Scientist: The target is oligoribonuclease: MSANENNLIWIDLEMTGLDPERDRIIEIATLVTDANLNILAEGPTIAVHQSDEQLALMDDWNVRTHTASGLVERVKASTMGDREAELATLEFLKQWVPAGKSPICGNSIGQDRRFLFKYMPELEAYFHYRYLDVSTLKELARRWKPEILDGFTKQGTHQAMDDIRESVAELAYYREHFIKL

The starting minibinder is: QDFDEAAIAAEIATMDKYEARMVWLYLKAADNGRSLSEAGLSPSVRRMLRLGRRQGMRADDLFRFTR

Predicted structure:
């Protein structure tokens, strides 16, 4: 099996908050699709260890959300910090996509990229500089064809791999119902 | 107060995690007697806030629907 430059890397992060200068990555997951959105491989889903002091900075929303999903427990138990998680993710991606070829893919993915730029810079550099942000299509559909928006629903679990699968499915939904091929 | 739970759940199901957190922030501000500018909010967030305000929803109530 060989890397294909047309394959797409999908990524989602969970974080302790929204500000890369203060907040930290606590989960990373990736998967690879082909150009037609068939899932080729799911990468490791990694809880990223952060100190109790760092976790204590989360607001009430993040505390309740990440405790309910079980992520806080996984983060505290994890032996993998930012760099270990970055390397494990890169090892997976190199099997499927050559360096620099895939845009970063996901929902509202610019926020994730800000965190990668600060905490996982080698992984950030592995993506092409372009974005495949599914939320762009949601914004267009909301304005141009709002009647299709209720046809796709999300679980809202705040588990990274589930969110990635939903992002791929959401793009496939817009391909079928919004994009004229 | 009894919420229209189906309508709330349906609206939340169209939202991403950033939109849900934004709804929570605005409800939390309202719980504390503060009003925040709604300029720049997505239509989904605005719809959810209108729905919640009509029914007296507080920030903590949102967690009944986001699990």
């Amino acid at each position: 099996m060989s890397a294909n430059e047309n394959n797409l890397i999908w990524i989602d992060l969970e974080m302790t908050g929204l500000d890369p200068e203060r907040d930290r990555i606590i989960e990373i997951a990736t998967l690879v699709t082909d150009a037609n959105l068939n899932i080729l491989a799911e990468g490791p889903t990694i809880a990223v260890h952060q100190s109790d002091e760092q976790l204590a900075l989360m607001d009430d929303w993040n505390v309740r959300t990440h405790t309910a999903s079980g992520l806080v427990e996984r983060v505290k138990a994890s032996t993998m910090g930012d760099r270990e998680a970055e390397l494990a993710t890169l090892e997976f991606l190199k099997q499927w996509v050559p360096a620099g070829k895939s845009p970063i893919c996901g929902n509202s993915i610019g926020q994730d990229r800000r965190f990668l730029f600060k905490y996982m810079p080698e992984l950030e550099a592995y993506f092409h500089y372009r974005y495949l942000d599914v939320s762009t299509l949601k914004e267009l559909a909301r304005r141009w064809k709002p009647e299709i928006l209720d046809g796709f629903t999300k679980q809202g679990t705040h588990q990274a791999m589930d969110d990635i699968r939903e992002s791929v499915a959401e793009l496939a939904y817009y391909r079928e119902h919004f994009i004229k091929l | 107060q009894d919420f229209d739970e189906a309508a709330i759940a349906a609206e939340i199901a169209t939202m991403d995690k950033y939109e849900a957190r934004m709804v929570w922030l605005y409800l939390k501000a309202a719980d504390n007697g503060r009003s925040l500018s709604e300029a720049g909010l997505s239509p989904s967030v605005r719809r959810m806030l209108r729905l919640g305000r009509r029914q007296g929803m507080r920030a903590d109530d949102l967690f009944r629907f986001t699990r």

Colleague: All structures and binding effects here are computed predictions, not laboratory measurements.

Scientist: Suppose someone swapped Asp16Pro/Tyr18Lys into the binder. Would that be an upgrade?

Colleague: No, a large predicted downgrade, so the starting design stays. Tyr18 originally rests against the target's Leu18, Ser108 and Gln111 and hydrogen-bonds to its Asp112, while Asp16 only grazes the surface. With both replaced, no reliable complex emerges. Proline may distort the loop, or lysine may suit the site poorly.

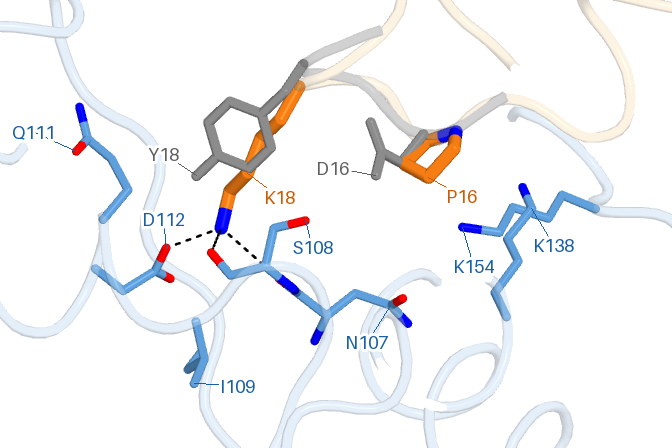
Asp16Pro/Tyr18Lys near target Ser108, Gln111 and Asp112, with old side chains gray, new ones orange and target residues blue. Throughout, dashed lines are the polar contacts of just the one model drawn; the text follows the consensus of the predictions, so the two can differ.

Scientist: Would Arg21Tyr/Arg64Asp make the binder better?

Colleague: Probably, yes, by a large predicted margin; this becomes the best design so far. In helix 2, Tyr21 keeps arginine's packing against target Leu18 and Trp61, and trades a salt bridge with target Asp59 for hydrogen bonds to Asp59 and Asn62. A ring with a polar tip plausibly suits this mixed surface. Binder position 64 has no lasting contact either way, though its charge reversal could contribute.

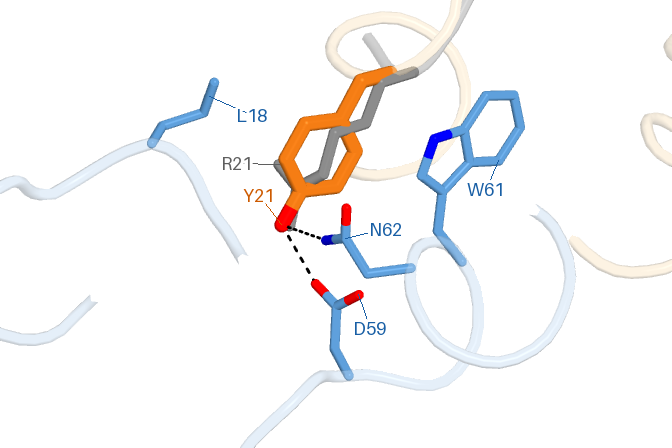
Arg21Tyr beside target Leu18, Asp59, Trp61 and Asn62.

Scientist: Does Glu19Trp/Phe63Leu strengthen its hold on the target?

Colleague: No, predicted binding gets much weaker, so both are dropped. Trp19 lies against target Lys138 and Glu139 but gives up glutamate's salt bridge to Lys138. Leu63, like phenylalanine, contacts target Trp61 and Arg64. The lost charge pair may matter, but I can't clear the leucine.

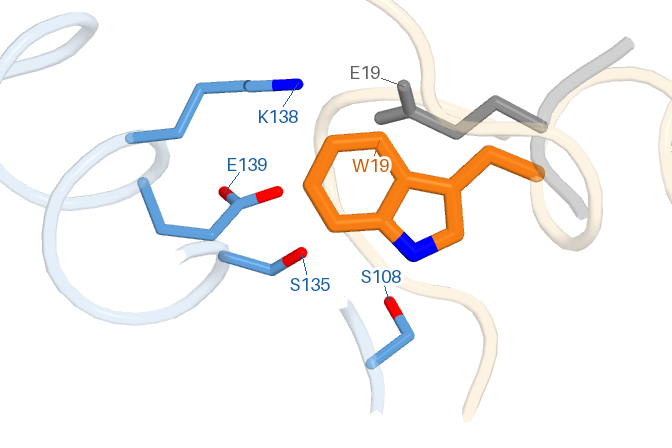
Glu19Trp beside target Lys138 and Glu139.

Scientist: How would you classify the effect of Asp16Val/Lys17Ile on binding?

Colleague: Sharply decreased in the prediction, and neither is kept. In the best design so far, Asp16 hydrogen-bonds to target Ser108, while Lys17 forms salt bridges with target Asp12 and Glu14 and a hydrogen bond to the Leu13 backbone. Hydrocarbon side chains can do none of this, which may explain why no dependable binding position remains.

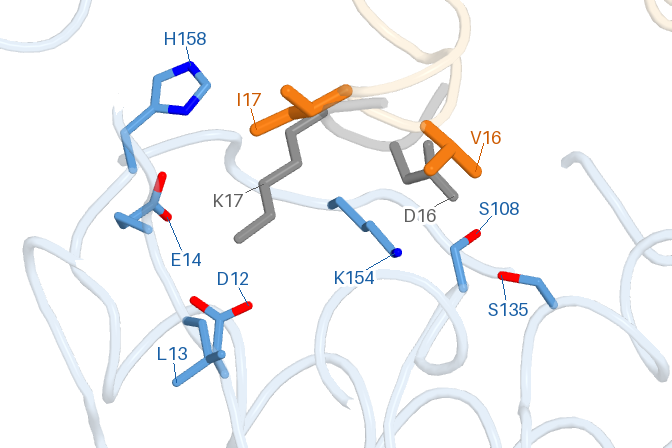
Asp16Val/Lys17Ile near target Asp12, Leu13, Glu14 and Ser108.

Scientist: Would swapping in Asp60Trp/Phe63Ile be an upgrade?

Colleague: No, more of a predicted wash, so we leave it. In helix 4, tryptophan removes a like-charge pairing with the target's own Asp60, hydrogen-bonds to it instead, and packs against target Trp61 and Arg64. But Ile63 loses phenylalanine's contacts, and binder Tyr21 loses its bond to target Asn62. Gains and losses may cancel.

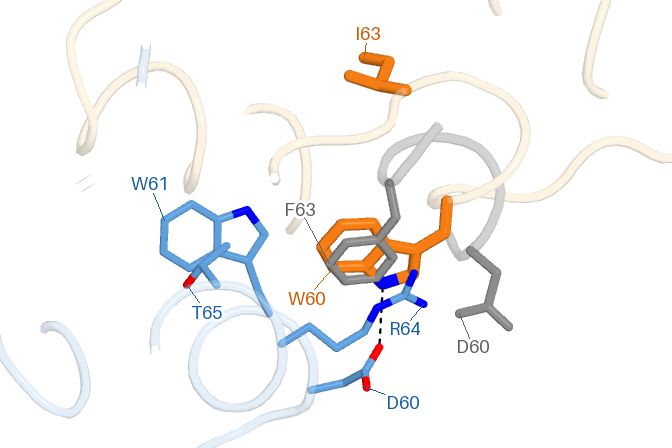
Asp60Trp/Phe63Ile beside target Asp60, Trp61 and Arg64.

Scientist: Would Leu62Glu/Arg67Glu improve the binder?

Colleague: Probably not; it looks worse in the model and is set aside. Leu62 sits against target Trp61, which Glu62 hardly reaches, and binder Thr66 loses that ring too. Glu67 gives up only arginine's faint contact with target Gly156 and His158. I suspect the lost hydrophobic cover, though the added negative charge could also hurt.

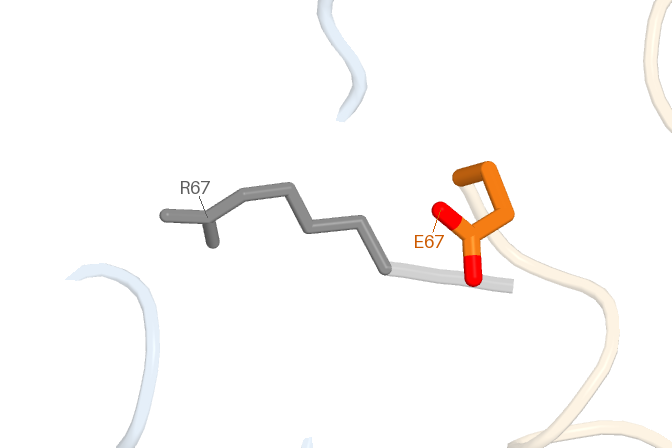
Arg67Glu, with the old binder overlaid on the new pose and no target residue close enough to draw.

Scientist: Does Ala20Lys/Arg67Gln tighten the hold?

Colleague: Yes, it strengthens predicted binding, giving a new best design so far. Lys20 contacts target Trp61 as alanine does, perhaps covering more of the ring with its longer chain. At the binder's tail, Gln67 brushes target Arg64, Thr65 and Ala68 instead of Gly156 and His158. These contacts don't clearly explain the gain.

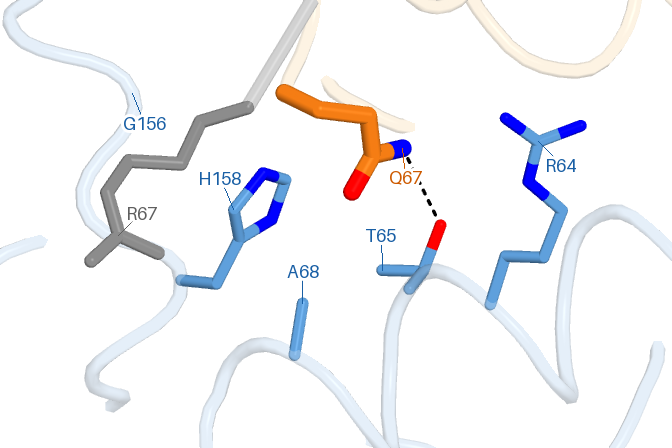
Arg67Gln near target Arg64, Thr65, Ala68, Gly156 and His158.

Scientist: Is binding increased, decreased or unchanged with Trp24Phe/Ser44Lys?

Colleague: Greatly decreased, as modelled, so we keep neither. Trp24 spans target Asp59, Asp60 and Trp61; the smaller phenylalanine reaches only Trp61. In helix 3, Lys44 loses serine's hydrogen bond to target Arg142 and may be repelled by it. Binder Ala13 and Thr14 also lose their backbone hydrogen bonds to the target, suggesting a wider disturbance.

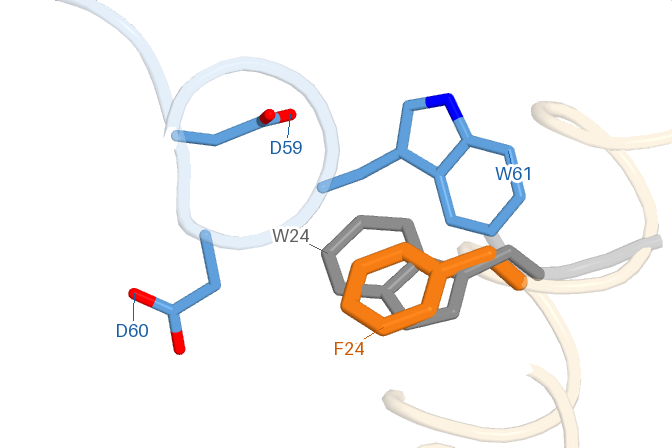
Trp24Phe beside target Asp59, Asp60 and Trp61.

Scientist: Suppose we tried Lys20Arg/Phe63Ile. An upgrade?

Colleague: No, the prediction is about level, and the best design so far stands. Arg20 meets target Trp61 as lysine does, and this time Ile63 preserves the packing against target Trp61 and Arg64. Similar chemistry seems to do similar work. A new salt bridge from binder Asp64 to target Arg64 brings no evident net benefit.

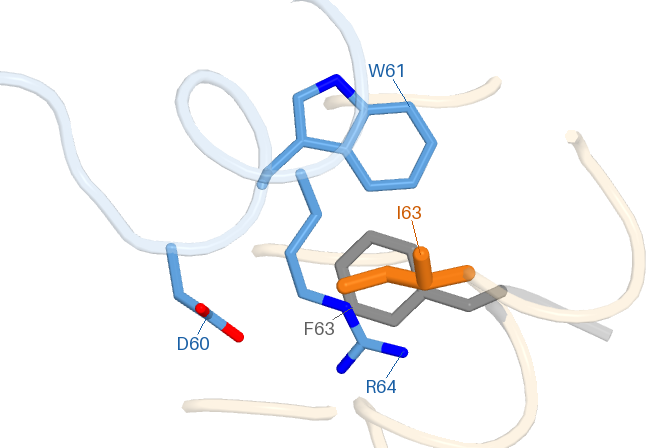
Phe63Ile beside target Asp60, Trp61 and Arg64.

Scientist: Would Tyr18Trp/Arg47Ser make it better?

Colleague: Probably not; it looks unchanged computationally and isn't adopted. Trp18 retains tyrosine's packing against target Met15, Leu18 and Gln111, but loses Ser108 and the hydrogen bond to Asp112. Ser47 removes a positive charge near target Arg142, which might offset that loss.

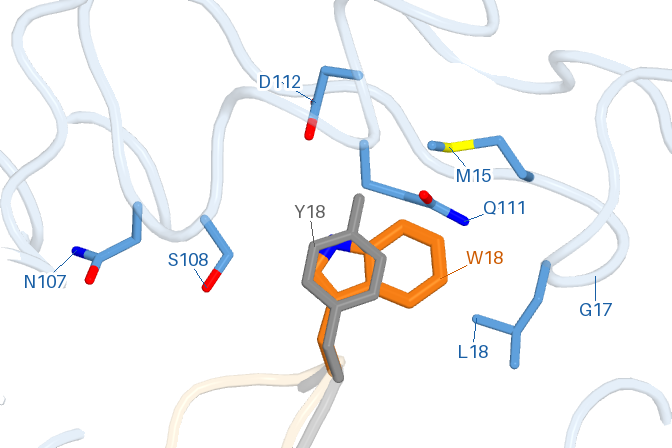
Tyr18Trp among target Met15, Leu18, Gln111 and Asp112.

Scientist: Does Tyr18Asp/Phe63Met strengthen binding?

Colleague: No, predicted binding stays roughly where it was, so nothing carries forward. Asp18 abandons tyrosine's contacts apart from a light touch on target Ser108, while Met63 keeps phenylalanine's partners. Binder Asp16 gains salt bridges to target Lys138 and Lys154, possibly compensating. The ring at position 18 appears dispensable here.

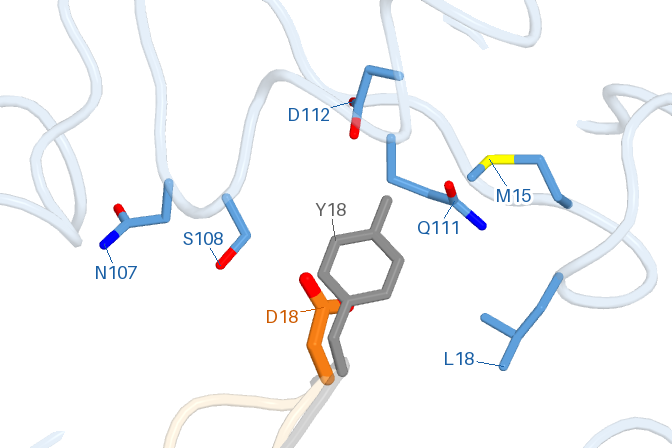
Tyr18Asp near target Met15, Leu18, Ser108 and Asp112.

Scientist: How would you classify Lys17Val/Phe63Leu?

Colleague: As a large decrease in expected binding; both are discarded. Valine loses all of lysine's bonds to target Asp12, Leu13 and Glu14, whereas Leu63 still meets target Trp61 and Arg64. That points toward the missing positive charge, although both designs containing Leu63 fare badly.

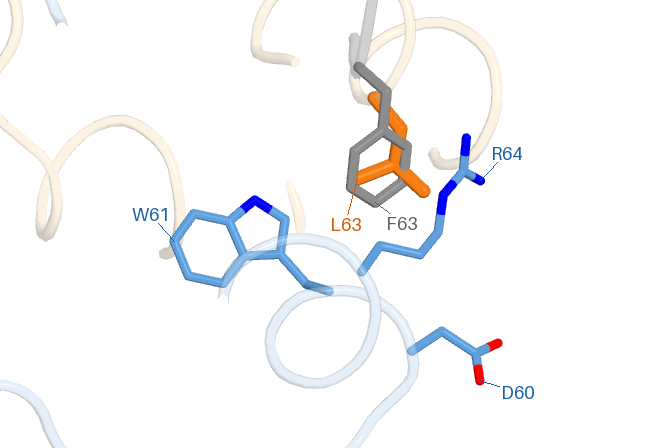
Phe63Leu near target Asp60, Trp61 and Arg64.

Scientist: Would putting in Pro43Leu/Phe63Met be an upgrade?

Colleague: Yes, a predicted upgrade, and now the best design so far. Proline contacts target Arg142; Leu43 reaches Arg143 as well, plausibly lying along their hydrocarbon stems. Binder Glu11 gains a salt bridge to Arg142. Met63 keeps target Trp61 and Arg64 as partners, so the visible gains are around position 43, but neither replacement is tested alone.

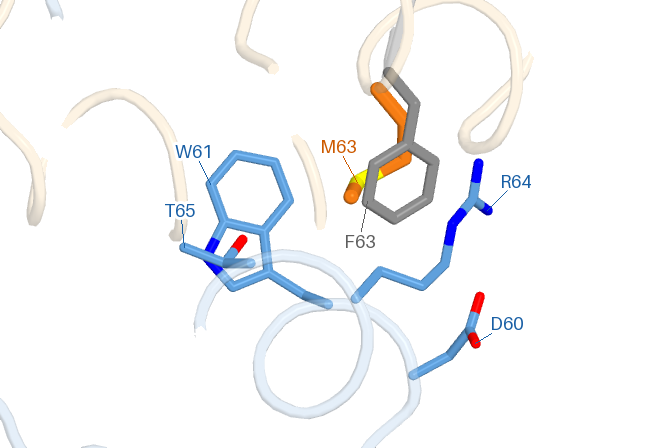
Phe63Met beside target Asp60, Trp61 and Arg64.

Scientist: Would Tyr21Phe/Ser42Asn improve things?

Colleague: Probably not; modelled binding is worse, so we pass. Phe21 preserves the packing against target Leu18, Asp59 and Trp61, but without a hydroxyl it loses the hydrogen bonds to Asp59 and Asn62. Binder position 42 only skims target Glu139 either way, making the hydroxyl the likelier cause.

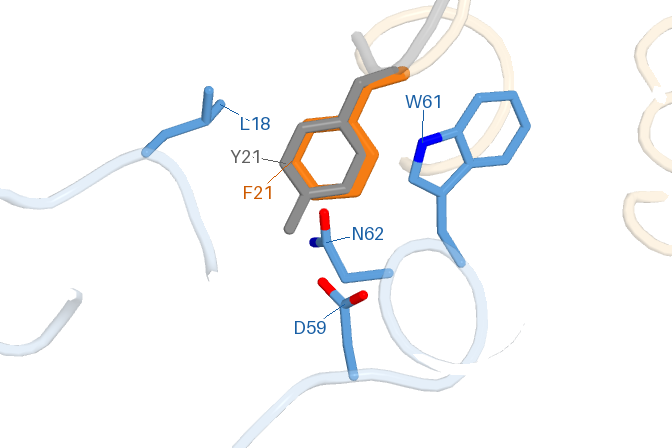
Tyr21Phe beside target Leu18, Asp59, Trp61 and Asn62.

Scientist: Does Tyr21His/Leu62Thr strengthen the hold?

Colleague: No, it is predicted to be far weaker, and neither stays. Histidine still touches target Leu18 and Trp61 and hydrogen-bonds to Asp59, but loses tyrosine's packing on Asp59 and bond to Asn62. Thr62 scarcely meets target Trp61, unlike leucine. Both side chains may be too short.

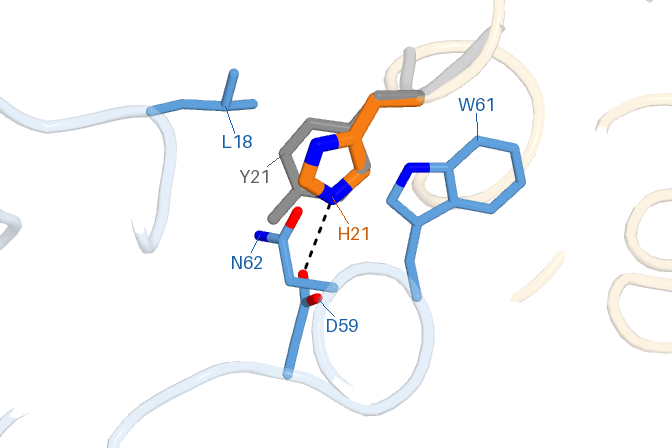
Tyr21His beside target Leu18, Asp59, Trp61 and Asn62.

Scientist: And how would you classify Glu11Ile/Lys17Leu?

Colleague: Decreased, by prediction, so it isn't kept. Ile11 loses the salt bridge to target Arg142, and Leu17 exchanges lysine's bonds for marginal contact with target Glu14 and Trp61. Every hydrophobic replacement tried at position 17 accompanies a decline, suggesting this acidic site wants a positive charge.

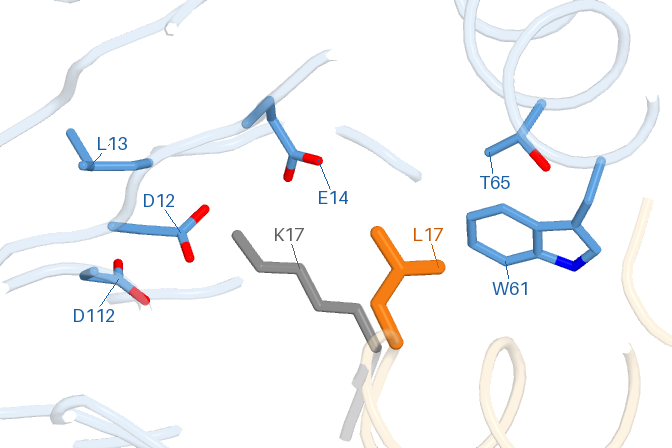
Lys17Leu near target Asp12, Glu14 and Trp61.

Scientist: Which design comes out best overall?

Colleague: The one carrying Ala20Lys/Arg21Tyr/Pro43Leu/Phe63Met/Arg64Asp/Arg67Gln, with a confidently modelled interface and far better predicted binding than the start: QDFDEAAIAAEIATMDKYEKYMVWLYLKAADNGRSLSEAGLSLSVRRMLRLGRRQGMRADDLMDFTQ

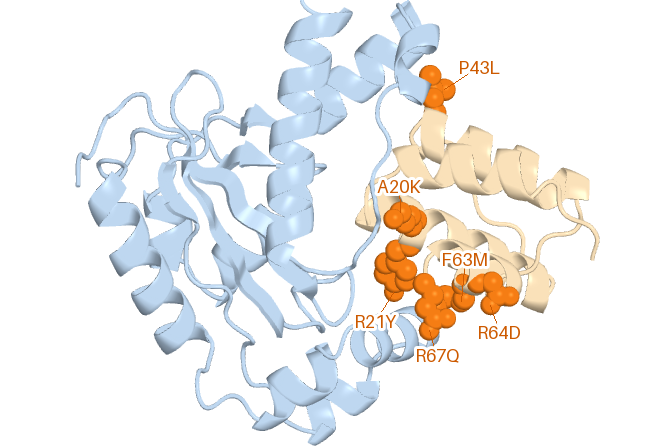
The final complex, with the target pale blue, the binder pale orange and side chains differing from the start as orange spheres.

Scientist: What does this target want from a binder?

Colleague: The predictions favor Lys17 against target Asp12 and Glu14, and Tyr21, whose ring packs while its hydroxyl reaches target Asp59 and Asn62. They favor surrounding target Trp61 with binder Lys20 or Arg20, Trp24, Leu62 and Met63. Along the target's basic stretch of Lys138, Arg142 and Arg143, they favor acidic Glu11 and Glu19, a small hydrogen-bonding Ser44 and hydrophobic Leu43. Binder position 18 is more forgiving, accepting tryptophan or aspartate.

They argue against hydrophobic residues at binder position 17, losing the tyrosine at 21, shrinking 24, making 62 polar, and possibly leucine at 63. Because replacements come in pairs, each individual preference remains an inference.